The target is a DUF3806 domain-containing protein from Micrococcaceae: MSGEPADFSRHNPGTGTPRDYAIFFTREPAANAAAVEKELDAHLGQCSSLRQWTAARGATLADVASGVEVLEGLLTGPDRNGPAPWRLRVETGLFIGTVLVRNLPVARWRLLPNGYPVVHLAENTDLDVIALARTRLETGAPDLRTVLPYAESLTPAP

The starting design is a 65-residue minibinder: SVNLKVYLPPGDEDYLDELMEKVKKMIDNGEFDDLKKGEEAEKIITVKNKDGEERTFFAIIKRLN

Here is the predicted structure of the unmutated complex.
């Protein structure tokens, strides 16, 4: 599964001060399978663009239910129809997944064979948090605040 | 101007052109304009190769300057 990343540098010369980016594409966060779960959690939970977007609006996005309340408030507010919330749909889903993984003991990230992340809740139960976020942004439902209680109801009873 | 240093897993070279196209569009659309030096953004990008096979990648985009 693992291999070393190759450096495919691309250069787009132009006028003015350049913007330089390093871009790391991966289907798995680490080459070592034993460390994949920990690094996957760290990678998926960064949500840097989403956290910057909320910070610019005076809010800090905590990885708990109250952070989901903050996010829903911002997604409902004056910026709701702007381009930024739609561009953040994947990170919105990943943030919801992060809240689940960090607040439900049985929940963990799982990658489908094509590299798509889902939250594994039970033996045959995976939650597609990215699709939930996309649907929320497209239709206004589900209210993201309901996702944590919903996910908890899907976990096995003690 | 925009300079990109790109790292791709071995064996996934068939996806590079579409990955680069999507990232360049994201940059052009201003999706990373708020990044400051040293900050990172994370994206999930689904692309097809020339044979129509879809692959989903995690992309970490780090502002270098």
């Amino acid at each position: 599964m693992s291999g070393e990343p190759a450096d495919f540098s691309r250069h787009n010369p132009g006028t003015g001060t350049p913007r330089d980016y390093a871009i790391f594409f991966t289907r798995e966060p680490a080459a070592n399978a034993a460390a994949v779960e920990k690094e996957l959690d760290a990678h998926l939970g960064q949500c840097s663009s989403l956290r910057q977007w909320t910070a610019a609006r005076g809010a800090t996005l905590a990885d708990v239910a109250s952070g989901v309340e903050v996010l829903e408030g911002l997604l409902t507010g004056p910026d709701r129809n702007g381009p930024a919330p739609w561009r953040l749909r994947v990170e919105t889903g990943l943030f919801i997944g992060t809240v689940l993984v960090r607040n439900l003991p049985v929940a963990r990230w799982r990658l489908l064979p094509n590299g798509y992340p889902v939250v594994h809740l039970a033996e045959n139960t995976d939650l597609d948090v990215i699709a939930l976020a996309r649907t929320r942004l497209e239709t206004g439902a589900p209210d993201l605040r309901t996702v944590l209680p919903y996910a908890e109801s899907l976990t096995p009873a003690p | 101007s925009v300079n990109l240093k790109v790292y791709l897993p071995p064996g996934d070279e068939d996806y590079l052109d579409e990955l680069m196209e999507k990232v360049k569009k994201m940059i052009d659309n201003g999706e990373f304009d708020d990044l400051k030096k040293g900050e990172e953004a994370e994206k999930i990008i689904t692309v097809k190769n020339k044979d129509g096979e879809e692959r989903t990648f995690f992309a970490i985009i780090k502002r270098l300057n």

The site centers on a target strand running from Y21 to R27, with loops and helices nearby. The binder's first and third strands hydrogen-bond to its backbone, while the binder's helix lies against its side chains. Every structure and outcome here comes from a model's prediction, untested by experiment. Changes always refer to the binder.

What does K5F/F58M/L64N do to the starting design? K5 bonds to the backbone of target Y21 and I23, F58 rests against target L40 and L111, and L64 lies along target D20 to A22. Predicted affinity falls, and the binder has no reliable placement. Putting polar asparagine in place of leucine may cost packing, but the effects cannot be separated.

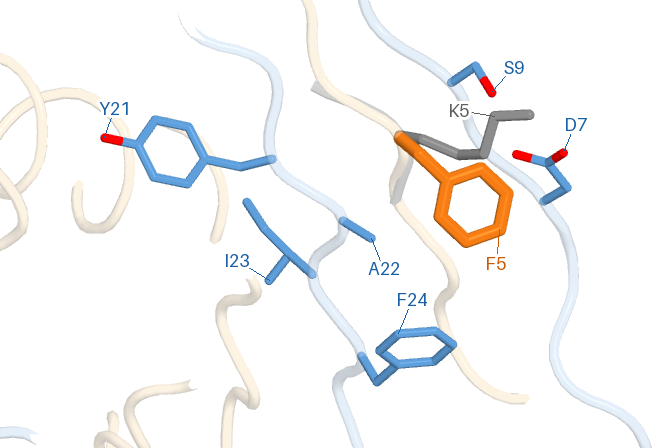
K5F near target Y21 and I23, overlaid on the earlier pose, with the old side chain gray, the new one orange and target residues blue. The close-ups each come from a single predicted structure, whose polar contacts are dashed; some don't hold up in repeat predictions, and the text doesn't count them.

How about V6P/L16K/F58R? V6 touches target F25 and bonds to the backbone of target F8, L16 leans on that same F8, and F58 pairs with target T26. The combination is predicted to diminish binding, leaving the pose uncertain. Proline has no backbone NH to donate, so it plausibly disrupts the binder's first strand.

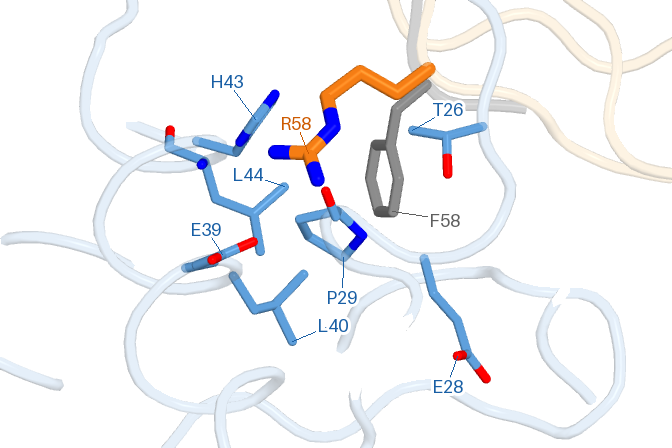
F58R overlaid near target T26, E28 and L40.

What happens with K5R/E42D/L64Y? K5 and L64 pair with the target backbone, and E42 sits against target H43. Computed binding goes down, with no dependable structure to inspect. Both charges are preserved, so side-chain size or shape may be responsible.

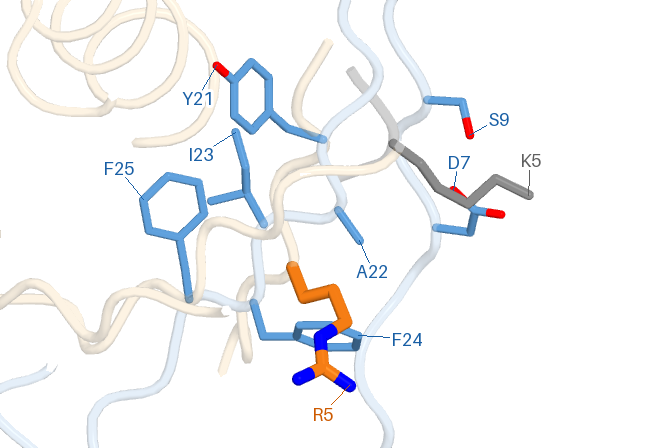
K5R overlaid near target Y21 and I23.

Where does L16M/L19V/E42Q/R55T take us? The two helix leucines touch target F8 and F25 respectively, E42 meets target H43, and R55 is near the similarly charged target R27. The modelled interface deteriorates and the placement becomes unclear. Any relief from charge repulsion is perhaps outweighed by poorer helix packing.

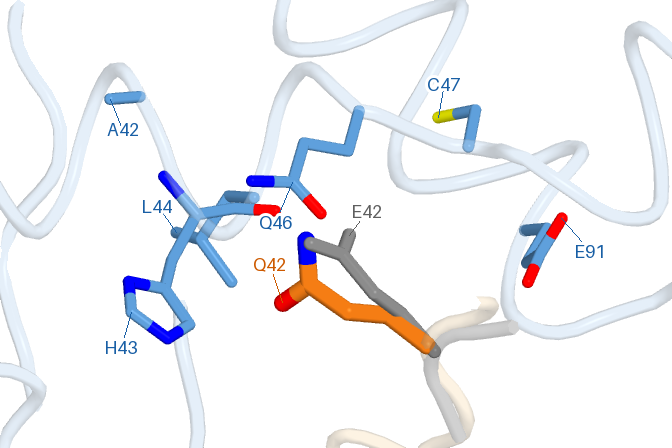
E42Q overlaid near target H43 and L44.

What should we expect from E42L/K43R/F58R? On the second strand, E42 touches target H43 and K43 has no steady partner; on the third, F58 lies against target L40 and L111. Predicted affinity rises, and this becomes the current lead. The binder shifts: L42 settles against target V90, L94 and P117, R43 lies along target N114 to Y116, and R58 forms a salt bridge with target E28 while keeping its backbone bond. Binder M26 and E31 also reach target N114. Leucine probably suits that nonpolar patch better than a carboxylate would. F58R appeared in an earlier setback, so its companions evidently matter.

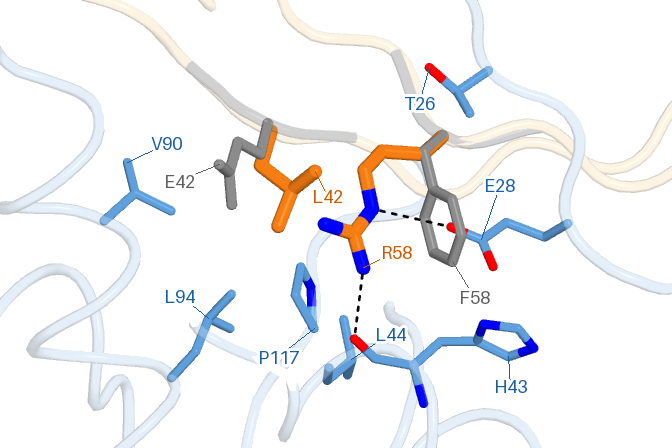
F58R and E42L with target E28, V90 and L94, the old binder overlaid on the new pose.

How does this lead respond to V23A/L35V/E40Y? Helix residue V23 covers target I23 and F25, L35 grazes target Y21, and E40 touches target W86 and R87. Computed binding drops sharply, and no trustworthy pose emerges. Alanine may leave a hollow over the hydrophobic strand, while tyrosine removes a negative charge beside an arginine.

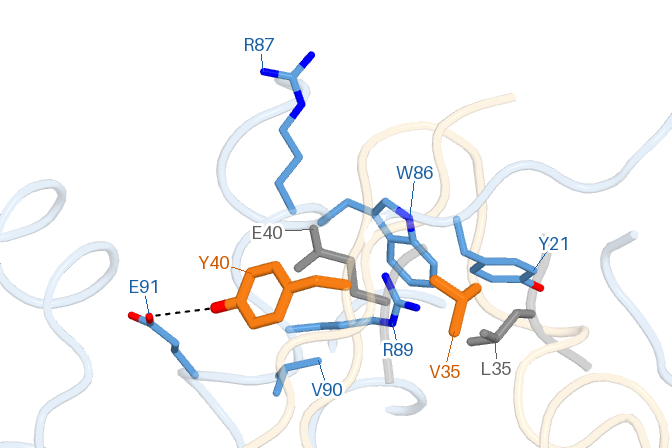
E40Y and L35V near target W86, R87 and Y21.

And E39D/A59R/I60A? E39 rests on target W86, near the negative target E138, while A59 and I60 sit against target F25 and F24 respectively. This set is predicted to be strongly deleterious, with the binding position unresolved. A long, charged arginine seems a poor fit where a methyl group meets an aromatic ring.

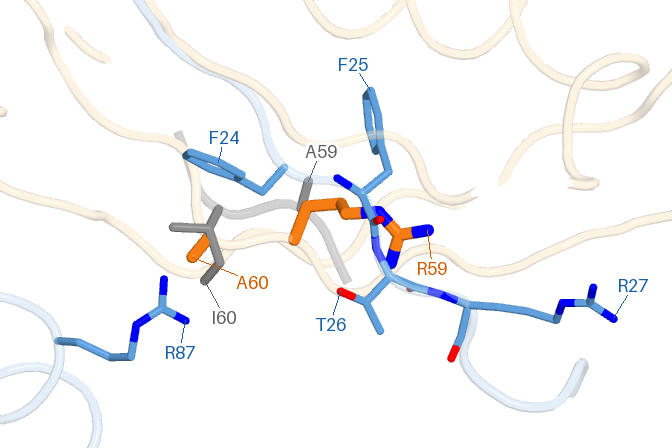
I60A and A59R overlaid near target F24 and F25.

What follows from I60T/K62E/R63A, all on the third strand? I60 touches target F24, K62 pairs with the backbone of target A22, and R63 lies against target R19 and Y21. The modelled interface improves greatly, giving a new current lead. T60 and E62 retain the backbone bonds, and A63 still touches target Y21. In a binder loop, D34 and L35 gain hydrogen bonds to target R134 and R19, and K36 a salt bridge to target E138, although D33 loses its bridge to target R19. Shedding positive charge near target arginines may help, but no single change can claim the gain.

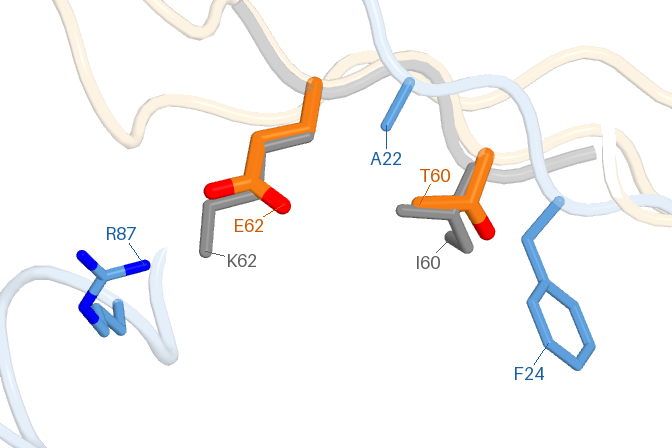
K62E and I60T near target A22, F24 and R87.

What would I27L/L35E/L64W do? I27 and L64 both touch target Y21, and L35 bonds through its backbone to target R19. Predicted affinity falls steeply, without a convincing pose. Tryptophan may be too bulky for this spot, or the reshaped helix side chain may sit badly on the tyrosine.

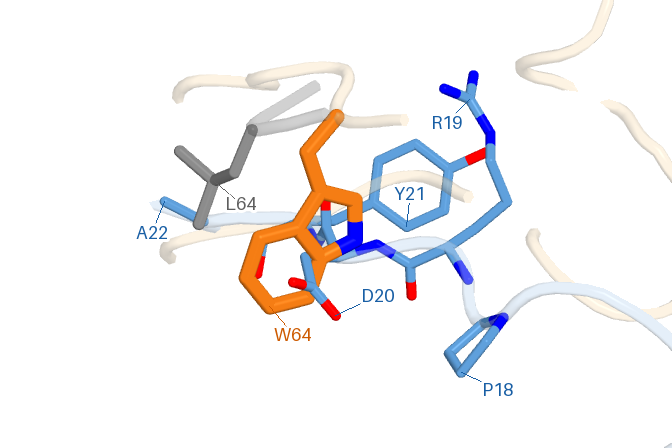
L64W overlaid near target D20, Y21 and A22.

How does K5A/D34L/R55H/R58Y fare? K5 pairs with the target strand, R55 touches target R27, and D34 and R58 form salt bridges with target R134 and E28 respectively. Computed binding goes down a long way. In a shifted pose, A5 keeps its backbone bonds and H55 hydrogen-bonds to target R27, but L34 has no steady contact and Y58 cannot replace the bridge. Losing those charge pairs is the likely cost.

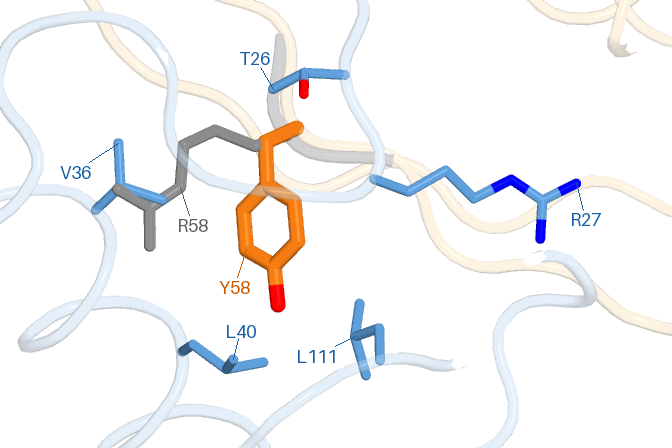
R58Y near target T26 and R27, the old binder overlaid on the new pose.

What about V2M/L8F/R58F, which restores the original phenylalanine at 58? V2 touches target Y21, L8 touches target F25, and R58 bonds to target E28 and the backbone of target H43. The changes are predicted to diminish binding greatly, and the pose is in doubt. Phenylalanine cannot make arginine's polar side-chain bonds, though the larger residues at 2 and 8 could also interfere.

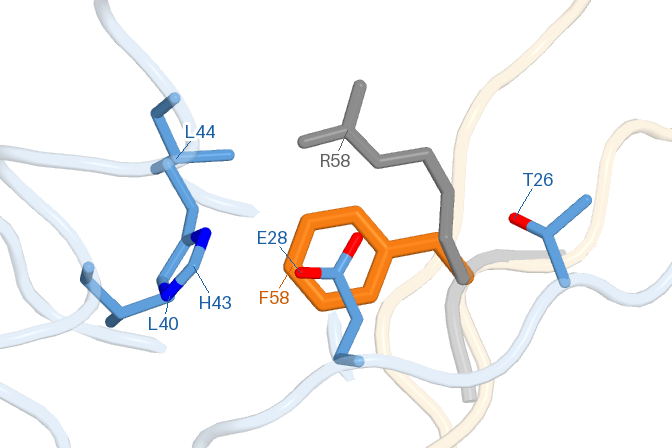
R58F overlaid near target E28 and H43.

Where does Y7M/E39W/E54L/L64F leave the design? Y7 lies on target F24, E39 forms salt bridges with target R89 and R134, E54 brushes target A31 and N32, and L64 lines target D20 to A22. The modelled interface deteriorates badly. M7 and F64 preserve their predecessors' contacts and L54 meets target N32, but W39 merely rests against target R89. Binder D34 and K36 also lose bonds to target R134 and E138, suggesting that this charged network depends on the glutamate.

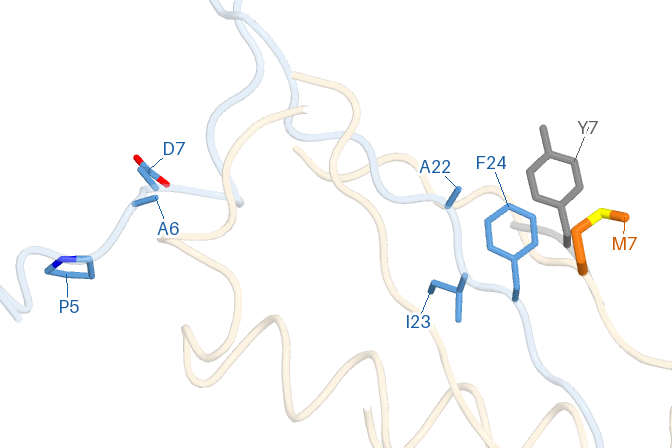
Y7M near target I23 and F24.

What comes of S1R/I44A/R58K? S1 bonds to the backbone of target R19, I44 sits against target L40 and L111, and R58 pairs with target E28. There is a large fall in predicted affinity, and no placement can be trusted. Alanine probably underfills the space by the leucines, and lysine keeps the charge without arginine's hydrogen-bonding geometry.

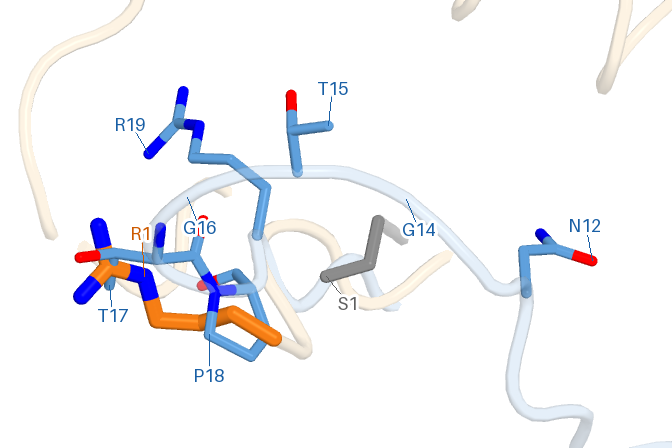
S1R overlaid near target P18 and R19.

How will K5Y/A59H/N65Q turn out? K5 pairs with target Y21 and I23, A59 faces target F25, and N65 bonds to the target loop from P18 to D20. Computed binding plunges, leaving the arrangement uncertain. Histidine, like arginine before it, may crowd the aromatic ring opposite position 59.

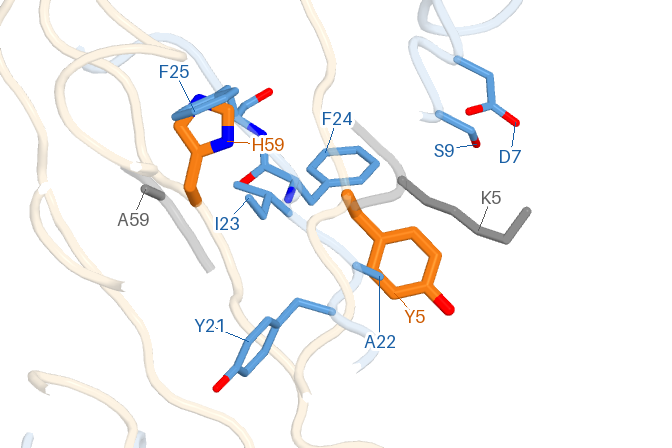
K5Y and A59H overlaid near target Y21, I23 and F25.

What is the effect of N3Q/K36L/E39L? N3 hydrogen-bonds to target D20, K36 pairs with target E138, and E39 with target R89 and R134. The trio is predicted to be highly deleterious, and yields no credible pose. Leucines cannot form salt bridges, which again points to the charged patch as a likely cause.

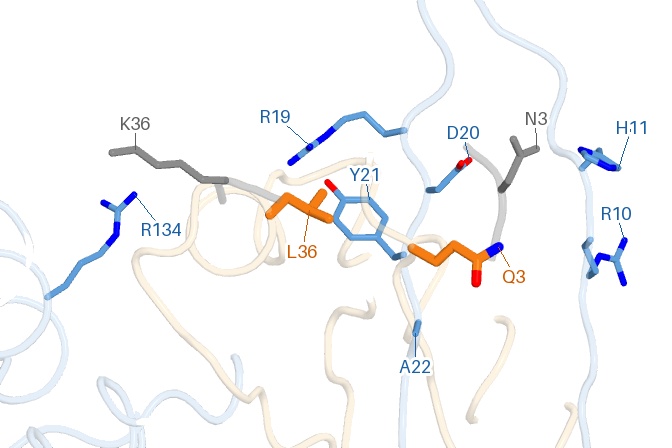
N3Q and K36L overlaid near target D20 and R134.

What does V2P/K5N/Y7F/I45L bring? V2 touches target Y21, K5 and Y7 pair with the target strand, Y7 also meets target F24, and I45 lacks a steady contact. This is predicted to boost binding, and it takes over as the current lead. N5 and F7 preserve those interactions, while P2 and L45 only skim the target. Binder N3 gains a backbone bond to target D20, and both it and S1 lose theirs to target R19. These small rearrangements do not clearly explain the gain.

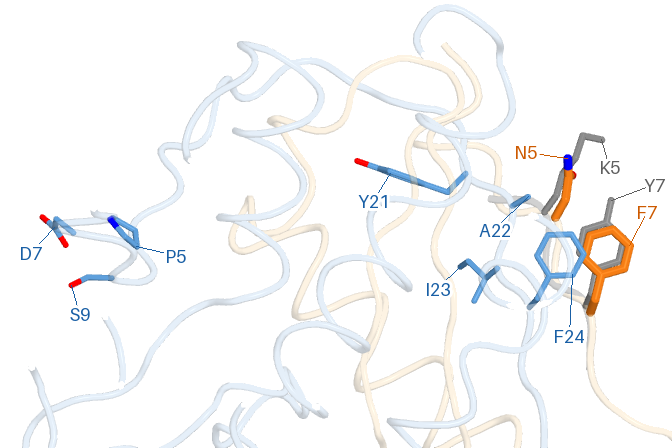
Y7F and K5N near target Y21, I23 and F24.

How does the lead take D33E/L35Y/L42H? D33 and L35 bond through their backbones to target R19, and L42 nestles against target V90 and L94. Predicted affinity drops markedly. The pose shifts, and although E33 and Y35 keep their bonds, H42 finds no steady partner and binder E31 leaves target N114. The more polar histidine probably suits the hydrophobic patch poorly.

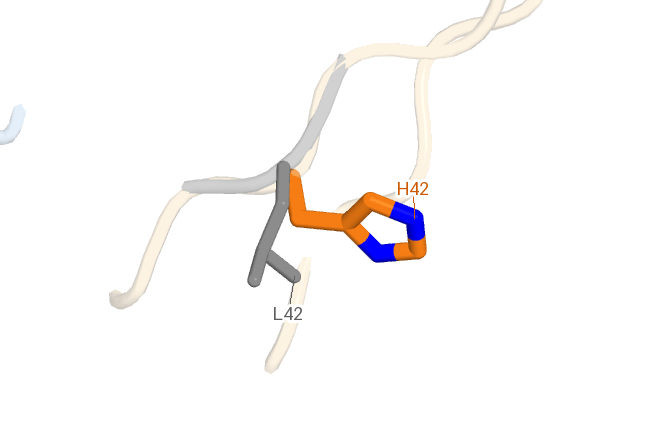
L42H with the old binder overlaid on the new pose, no target residue being close enough to draw.

What happens with N3T/D12N/T46Q? N3 bonds to target D20 and Y21, D12 forms a salt bridge with target R27, and T46 grazes target A33 and V36. Computed binding goes down. T3 keeps its contacts and Q46 remains peripheral, but neutral N12 hardly reaches target R27, and binder R58 loses target E28. The missing salt bridges likely account for the decline.

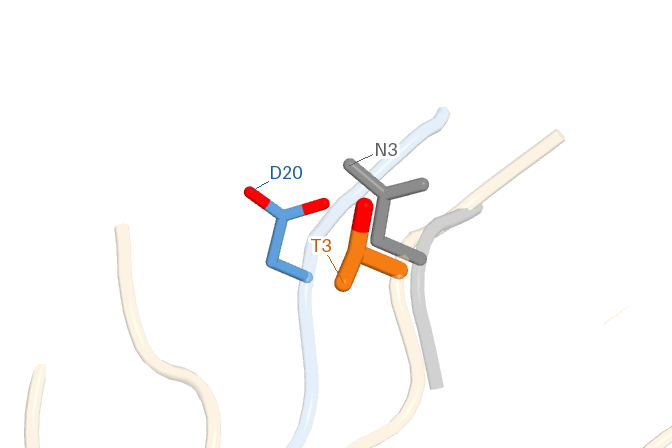
N3T beside target D20.

The best design overall therefore carries E42L/K43R/F58R, I60T/K62E/R63A and V2P/K5N/Y7F/I45L. Its interface is confidently modelled, and its predicted binding is far stronger than at the start.

Its sequence is: SPNLNVFLPPGDEDYLDELMEKVKKMIDNGEFDDLKKGEEALRILTVKNKDGEERTFRATIEALN

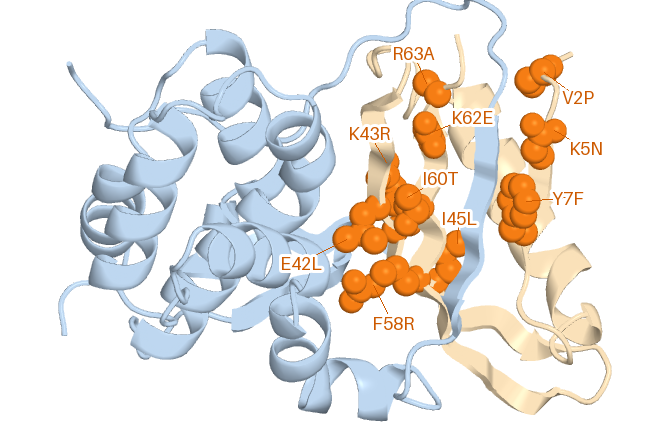
The final complex, with the target pale blue, the binder pale orange and side chains that differ from the start as orange spheres.

So what does this target want? The predictions favor backbone pairing with target D20 to E28, through binder positions 3, 5, 7, 56, 58, 60, 62 and 64. They favor hydrophobic cover for target Y21, I23 and F25 from binder L4, V6, L8, L19, V23, I27, F57 and I61, with a small residue at 59. Aliphatic side chains at 42 and 44 suit target V90, L94 and L111. Around this core, they favor complementary charges: acids at 12 for target R27 and at 39 for target R89 and R134, lysine at 36 for target E138, and arginine at 58 for target E28.

Designs tend to fare worse in the predictions when they remove those charge pairs, shrink positions 23 or 44, put proline within the first strand, enlarge 59 or replace L64. Because every trial combined several changes, each preference remains an inference.